The binder covered a largely helical face of large ribosomal subunit protein uL13, where arginines and lysines surround exposed nonpolar side chains and an adjoining loop adds further positive charge. The starting point was an acidic, 85-residue minibinder. Binding was never measured, and all structures and outcomes below are computed predictions.

Target sequence: MVTVIDADGLLLGRMASIVAQRALAGEEIAIVNVEKAIVSGNKAQVLANYTTKRERGSREGGPFFPRRPDHIVKRTIRGMLPYKRERGIAAFKRIKTYIGVPMEFTGMETETLEAAHVDRLGNTRYVTIGAISNNLGAKY

Starting binder sequence: QEEDFDDEDDEDFDEDDEDFEDEEFEEKLYKIFSDYINQVLDAGEQPDKEEARRYVNEKLGKDISDKRFEKAWRRMLYVYQIPEQ

Here is the predicted structure of the unmutated complex.
């Protein structure tokens, strides 16, 4: 049985930590609305940080930081996994990310992660993963 | 649904990590780091590197090497999108 998590309003880092731990425990997880996940902080600074990550691949021939919202979120979750090891690879494969809500999940109950919701931080500025993705030049 | 994203762009990207000595130790370490960061953010504060070091060492019951701590800290900055000093 797959757990469907709605990323709308969820802090990327907290969501990634929770999802990674649950996937390591064997849970299969689908994350929907990933473009509506958020990163706290000043918008200009957050966008600049992600632009820097992409430009860091200024060494030739290296893979660049992903542009699509679903890839960005999945890459962040990978940071919490020992993804070069068998258990980490298996956990990473249990996690699937989606832009919007795919047809097969429409009408299903979704879980929100209260611990990751922006409301935990009070009055905080943020930027969505969708906005970050558009700033990086993604088309989707 | 037969496909996911992990086989396209996520191989060998921005990885500066050395081999893990113990997967279970790394998982425990990252959980402890996450507990610290969430606790601090819930309090309306910003994570502090030296506070994190003390917290981690206390929870582990031993001091980890600076090299290992620095590597884990950088990953936490990346995952939680915390600006470097």
């Amino acid at each position: 049985m797959v757990t469907v998590i709605d990323a709308d309003g969820l802090l990327l880092g907290r969501m990634a930590s929770i999802v990674a731990q649950r996937a390591l425990a064997g849970e299969e997880i689908a994350i929907v609305n990933v473009e509506k996940a958020i990163v706290s902080g000043n918008k200009a600074q957050v966008l600049a940080n992600y632009t820097t990550k992409r430009e860091r691949g200024s060494r030739e021939g290296g893979p660049f930081f992903p542009r699509r919202p679903d890839h960005i979120v999945k890459r962040t979750i990978r940071g919490m996994l020992p993804y070069k090891r068998e258990r980490g690879i298996a956990a990473f494969k249990r996690i699937k990310t989606y832009i919007g809500v795919p047809m097969e999940f429409t009408g299903m109950e979704t879980e929100t992660l209260e611990a990751a919701h922006v409301d935990r931080l009070g009055n905080t500025r943020y930027v969505t993963i969708g906005a970050i993705s558009n700033n990086l030049g993604a088309k989707y | 649904q037969e496909e996911d994203f992990d086989d396209e762009d996520d191989e060998d990207f921005d990885e500066d990590d050395e081999d893990f000595e113990d997967e279970e130790f790394e998982e425990k370490l990252y959980k402890i780091f996450s507990d610290y960061i969430n606790q601090v953010l819930d309090a309306g504060e910003q994570p502090d590197k030296e506070e994190a070091r003390r917290y981690v060492n206390e929870k582990l019951g031993k001091d980890i090497s600076d090299k290992r701590f620095e590597k884990a800290w950088r990953r936490m900055l990346y995952v939680y999108q915390i600006p470097e000093q």

Each design introduced substitutions into the best binder so far, the working design, and was compared with it.

## Design 1: Asp42→Asn

Given Asp42→Asn, the binder was predicted to bind worse. Asp42, in binder helix 2, had formed salt bridges with target Arg14 and Arg120, whereas the variant could not be placed reliably. Asparagine is similar in size but neutral, suggesting that the charge mattered. Asp42 was retained.

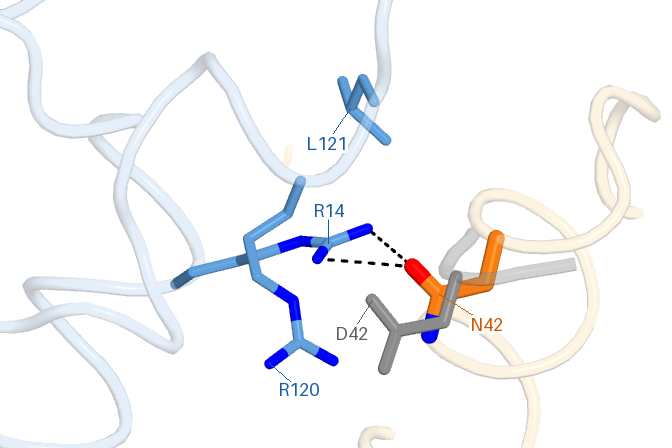
Asp42→Asn, with the old side chain in gray, the new one in orange, and target Arg14, Arg120 and Leu121 in blue. The close-ups each come from a single predicted structure, whose polar contacts are dashed; only those that persist from model to model count as bonds in the text.

## Design 2: Gln1→Val + Phe5→His

When Gln1→Val + Phe5→His was introduced, the computed verdict was no change in binding. In the binder's N-terminal loop, position 1 made no steady contact in either form, and His5 lost the packing of Phe5 against target His71. The pose shifted, and neither substitution was kept.

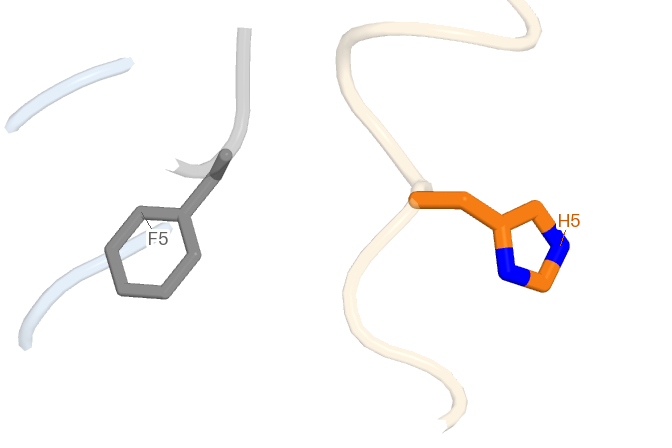
Phe5→His, with the old binder overlaid on the new pose and no target residue near enough to draw.

## Design 3: Leu41→Glu

The predicted outcome of Leu41→Glu was a gain in binding. Leu41, in binder helix 2, had only grazed target Arg14 and Leu121. Glu41 formed a salt bridge with that arginine as the pose shifted, so a carboxylate probably suited this basic patch better than a loosely engaged hydrocarbon. This became the working design.

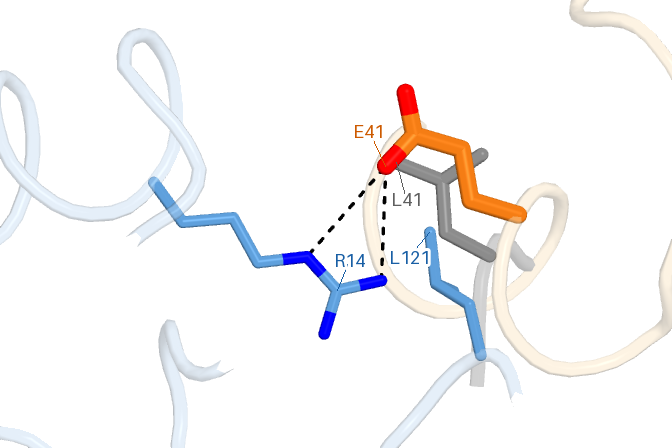
Leu41→Glu beside target Arg14 and Leu121.

## Design 4: Glu2→Gln + Asp4→Trp

Glu2→Gln + Asp4→Trp had essentially no effect on modelled binding. Neither loop position had steadily engaged the target; now Gln2 brushed target His71 and Trp4 lay against target Pro63. Binder Glu23 and Tyr78 lost their packing against target Arg87 and Phe65, respectively, perhaps offsetting the gain. The pair was dropped.

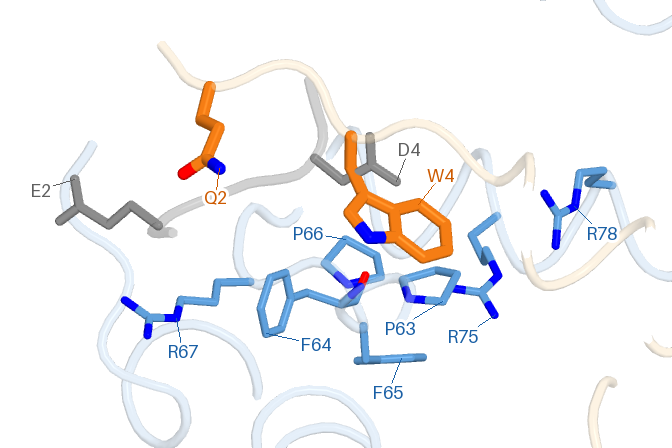
Glu2→Gln + Asp4→Trp near target Pro63 through Arg67, Arg75 and Arg78.

## Design 5: Tyr30→Met + Val79→Ser

Under Tyr30→Met + Val79→Ser, predicted affinity went down. Tyr30 in binder helix 2 and Val79 in helix 4 had both rested on target Met80, with the valine also covering target Thr76 and Gly79. No dependable pose emerged. Small, polar serine may have covered this patch poorly, but the pair did not separate the two effects. Both were discarded.

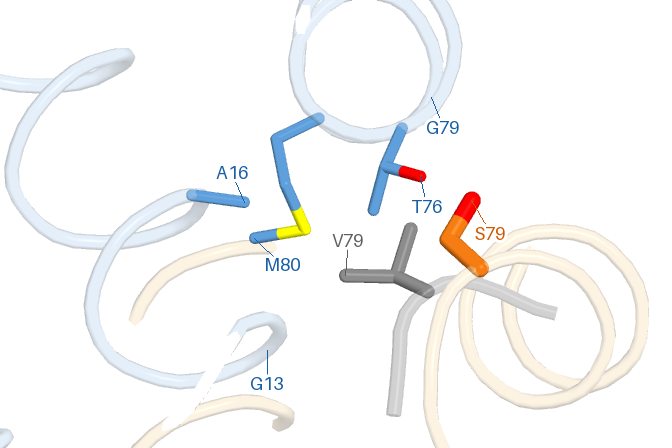
Val79→Ser, overlaid on the earlier design's pose, with target Gly13, Ala16, Thr76, Gly79 and Met80.

## Design 6: Gln81→Tyr

With Gln81→Tyr, computed binding came out weaker than for the working design. Gln81, in the loop after binder helix 4, had packed against target Val39 and Tyr50 and hydrogen-bonded to Asn49. Tyrosine lay against target Val39, Val46 and Asn49 without that bond, and binder Glu23 lost its packing on target Arg87. The slimmer amide apparently fitted better and was retained.

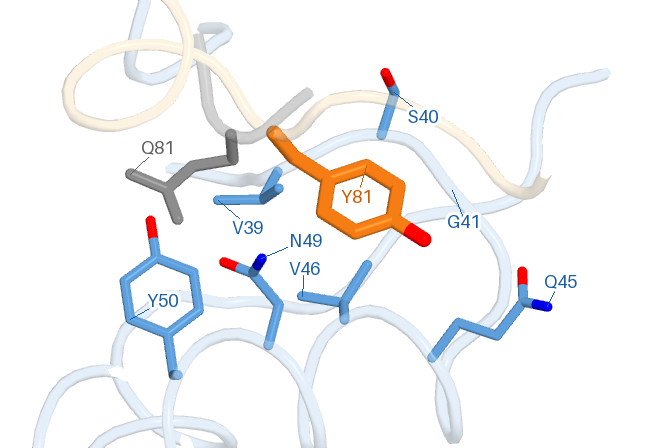
Gln81→Tyr among target residues including Val39, Val46, Asn49 and Tyr50.

## Design 7: Asp7→Glu

Given Asp7→Glu, the binder was expected to bind no differently. The longer acid gave up a marginal contact between this loop position and target Phe92, which had probably contributed little. The working design stood.

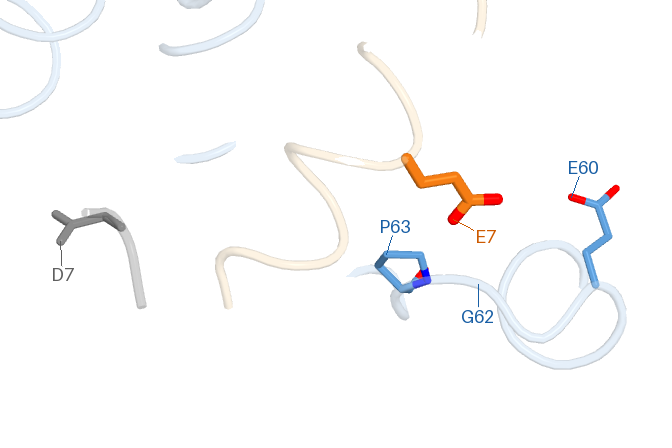
Asp7→Glu near target Glu60, Gly62 and Pro63, with the old binder overlaid on the new pose.

## Design 8: Phe20→Glu

When Phe20→Glu was introduced, the prediction was no real change in binding. A backbone hydrogen bond between this binder loop residue and target Arg85 disappeared with nothing in its place, suggesting that neither bond nor ring was essential. Phe20 stayed.

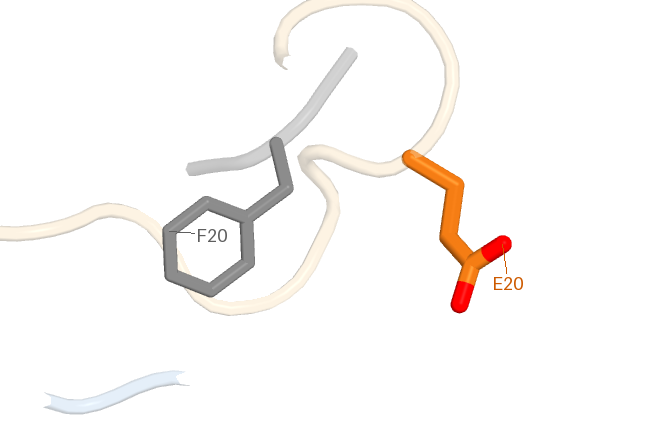
Phe20→Glu, with the old binder overlaid on the new pose and no target residue within drawing range.

## Design 9: Glu23→Ile

The computed outcome of Glu23→Ile was a large loss of binding. Glu23, in binder helix 2, had lain against target Arg85 and Arg87, and the variant's placement was uncertain. An acid generally suits such basic neighbours, but those contacts alone did not explain so large a loss. Glu23 was retained.

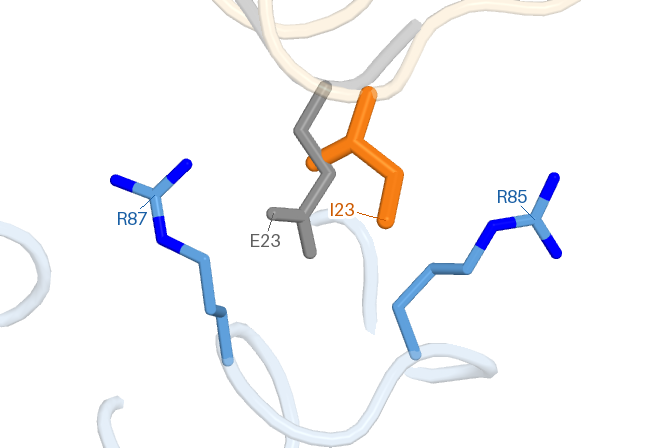
Glu23→Ile beside target Arg85 and Arg87.

## Design 10: Glu2→Tyr + Asn38→Phe

Glu2→Tyr + Asn38→Phe was favorable for predicted binding. In binder helix 2, Phe38 gave up asparagine's side-chain hydrogen bond to target Arg14, kept the backbone bond and packing there, and reached target Ile18. The pose shifted, binder Tyr80 gained a hydrogen bond to target Ser17, and binder Val79 left target Thr76.

Loop position 2 had no steady contact before or after, making the added nonpolar packing a plausible cause, although neither substitution was tested alone. Both entered the working design.

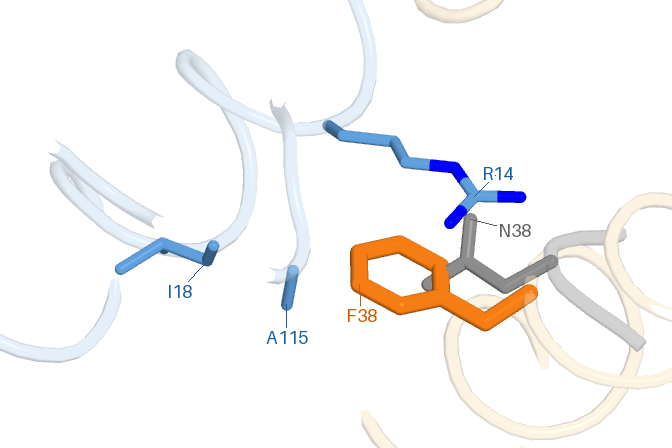
Asn38→Phe with target Arg14, Ile18 and Ala115.

## Design 11: Tyr30→Met

Under Tyr30→Met, modelled affinity held steady. Methionine rested on target Met80 as tyrosine had. In a shifted pose, binder Arg75 exchanged packing on target Gly79 for a hydrogen bond to the backbone of target Leu81. This tolerance pointed to Val79→Ser as the likelier problem in design 5, although the background had since changed. Tyr30 stayed.

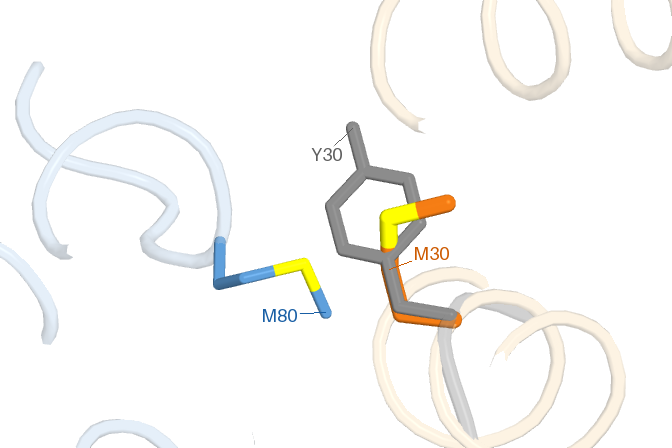
Tyr30→Met beside target Met80.

## Design 12: Tyr80→Phe

With Tyr80→Phe, predicted binding came out stronger than for the working design. Removing the hydroxyl from this helix 4 residue cost the hydrogen bond to target Ser17, but the ring still covered target Gly13 and Arg14. Binder Glu26 and Glu27 also came to rest on target Pro82. The bond may not have repaid the cost of taking the hydroxyl out of water. Phe80 was carried forward.

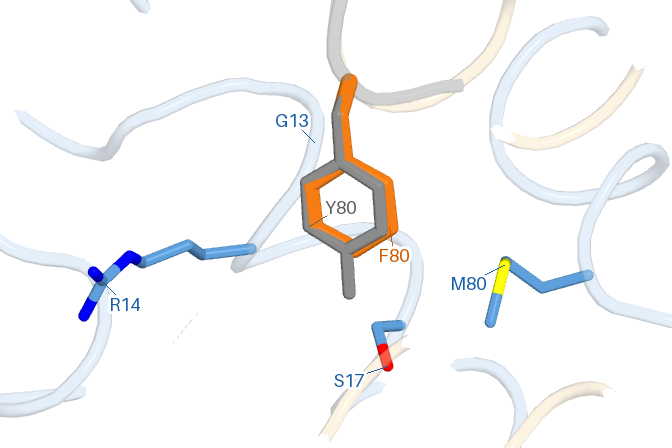
Tyr80→Phe with target Gly13, Arg14, Ser17 and Met80.

## Design 13: Phe5→Met + Glu23→Val

Given Phe5→Met + Glu23→Val, the binder was predicted to bind about as well as before. Position 5 lost a faint contact with target Arg68. Val23 lacked glutamate's hydrogen bond to the backbone of target Arg87, but kept the packing on target Arg85 and Arg87 and added Pro82. Binder Arg75 gained a hydrogen bond to the backbone of target Leu81.

Charge at position 23 therefore seemed dispensable in this background, and the contrast with isoleucine remained unexplained. Neither substitution was kept.

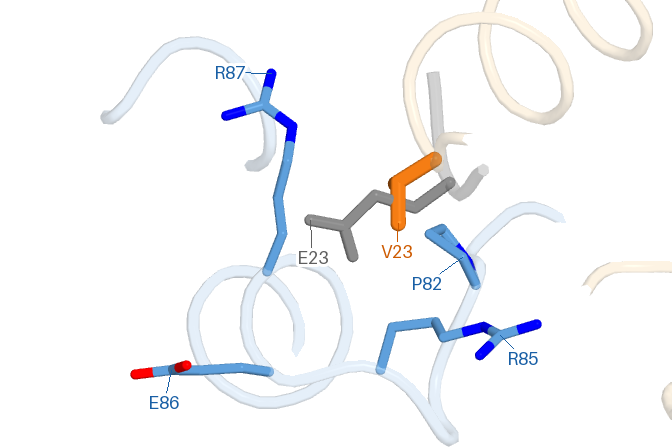
Glu23→Val with target Pro82, Arg85, Glu86 and Arg87.

## Design 14: Phe13→Leu

When Phe13→Leu was introduced, the computed verdict was unchanged binding. This residue in binder helix 1 lost its packing against target Lys84, a contact that was presumably peripheral. Phe13 stayed.

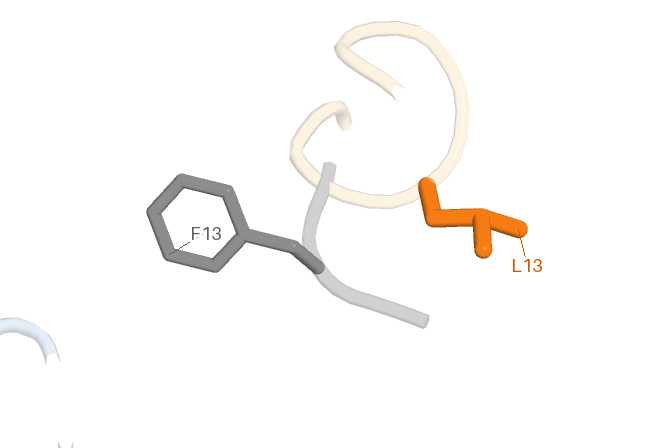
Phe13→Leu, with the old binder overlaid on the new pose and no target residue close enough to show.

## Design 15: Asp7→Glu

The predicted outcome of Asp7→Glu in the updated working design was no real change in binding. Neither acid held a steady contact with the target, and the substitution was not adopted.

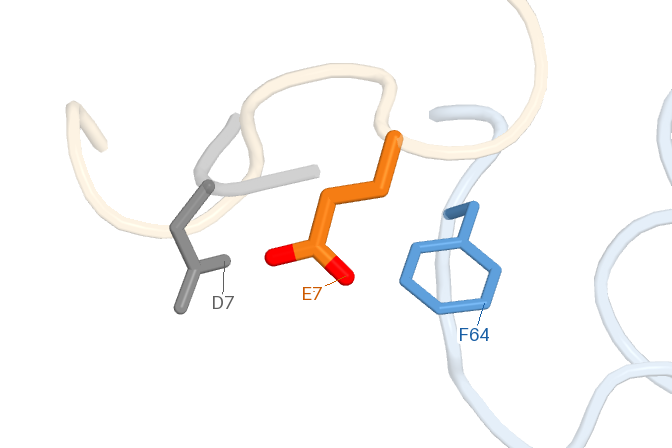
Asp7→Glu near target Phe64, with the old binder overlaid on the new pose.

## Design 16: Glu27→Ile

Glu27→Ile was favorable for modelled binding. This helix 2 position lost its salt bridge to target Arg87 but stayed against target Leu24 and Pro82, nonpolar partners that probably suited isoleucine better. Binder Glu23 and Arg75 gained hydrogen bonds to the backbones of target Glu86 and Leu81, respectively, and binder Tyr78 settled against target Arg75. Ile27 joined the working design.

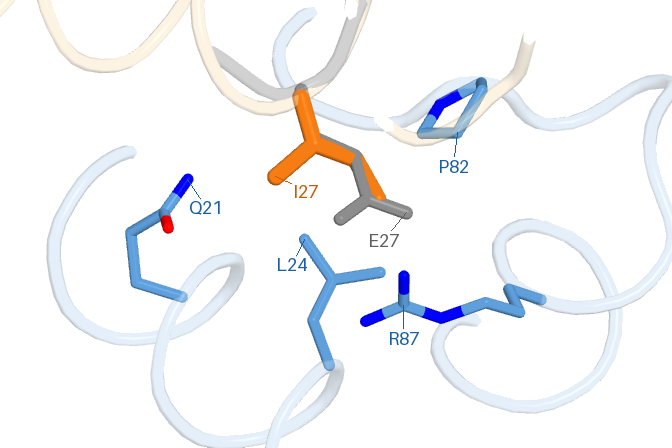
Glu27→Ile with target Gln21, Leu24, Pro82 and Arg87.

## Design 17: Asp7→Glu

Under Asp7→Glu, predicted affinity stayed about level. Position 7 traded packing on target Pro63 for a backbone hydrogen bond with target Arg78, while binder Val79 lost its packing on target Thr76. The loop's changing partners suggested that it was no firm anchor. Asp7 stayed.

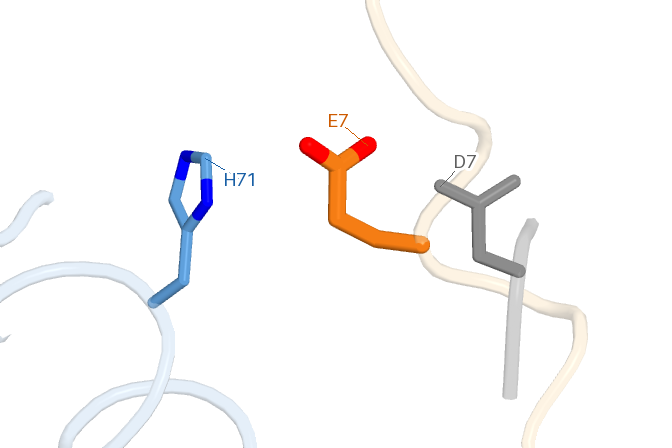
Asp7→Glu near target His71, with the old binder overlaid on the new pose.

## Final design and target preferences

Design 16 was the best overall and was predicted to bind far better than the start. It carried Glu2→Tyr + Glu27→Ile + Asn38→Phe + Leu41→Glu + Tyr80→Phe, and its interface was modelled with confidence.

Final binder sequence: QYEDFDDEDDEDFDEDDEDFEDEEFEIKLYKIFSDYIFQVEDAGEQPDKEEARRYVNEKLGKDISDKRFEKAWRRMLYVFQIPEQ

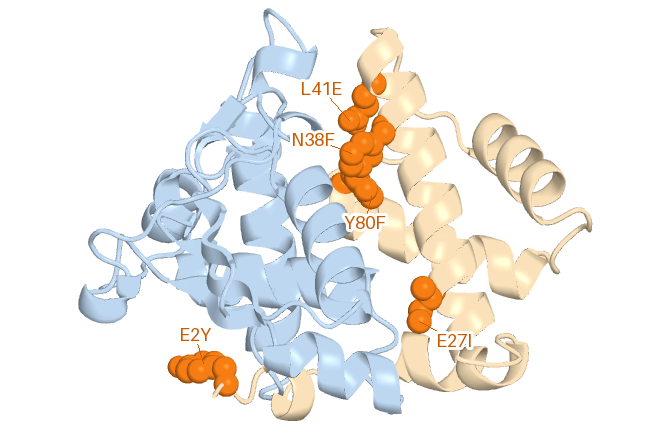
The final complex, with the target in pale blue, the binder in pale orange and side chains that differ from the start as orange spheres.

The predictions favored an interface carried by binder helices 2 and 4, with acids at positions 41 and 42 facing the basic patch of target Arg14 and Arg120. Elsewhere they favored nonpolar side chains, even at the expense of a polar bond: isoleucine at 27 against target Leu24 and Pro82, phenylalanine at 80 over target Gly13 and Arg14, and probably phenylalanine at 38 against target Ile18. Target Met80 accepted tyrosine or methionine at binder position 30 and appeared to prefer valine at 79, while glutamine suited binder position 81.

The substitutions to avoid were neutral asparagine at 42, bulky tyrosine at 81, isoleucine at 23 (although valine was tolerated) and probably serine at 79. Those confined to the binder's first twenty residues made little predicted difference.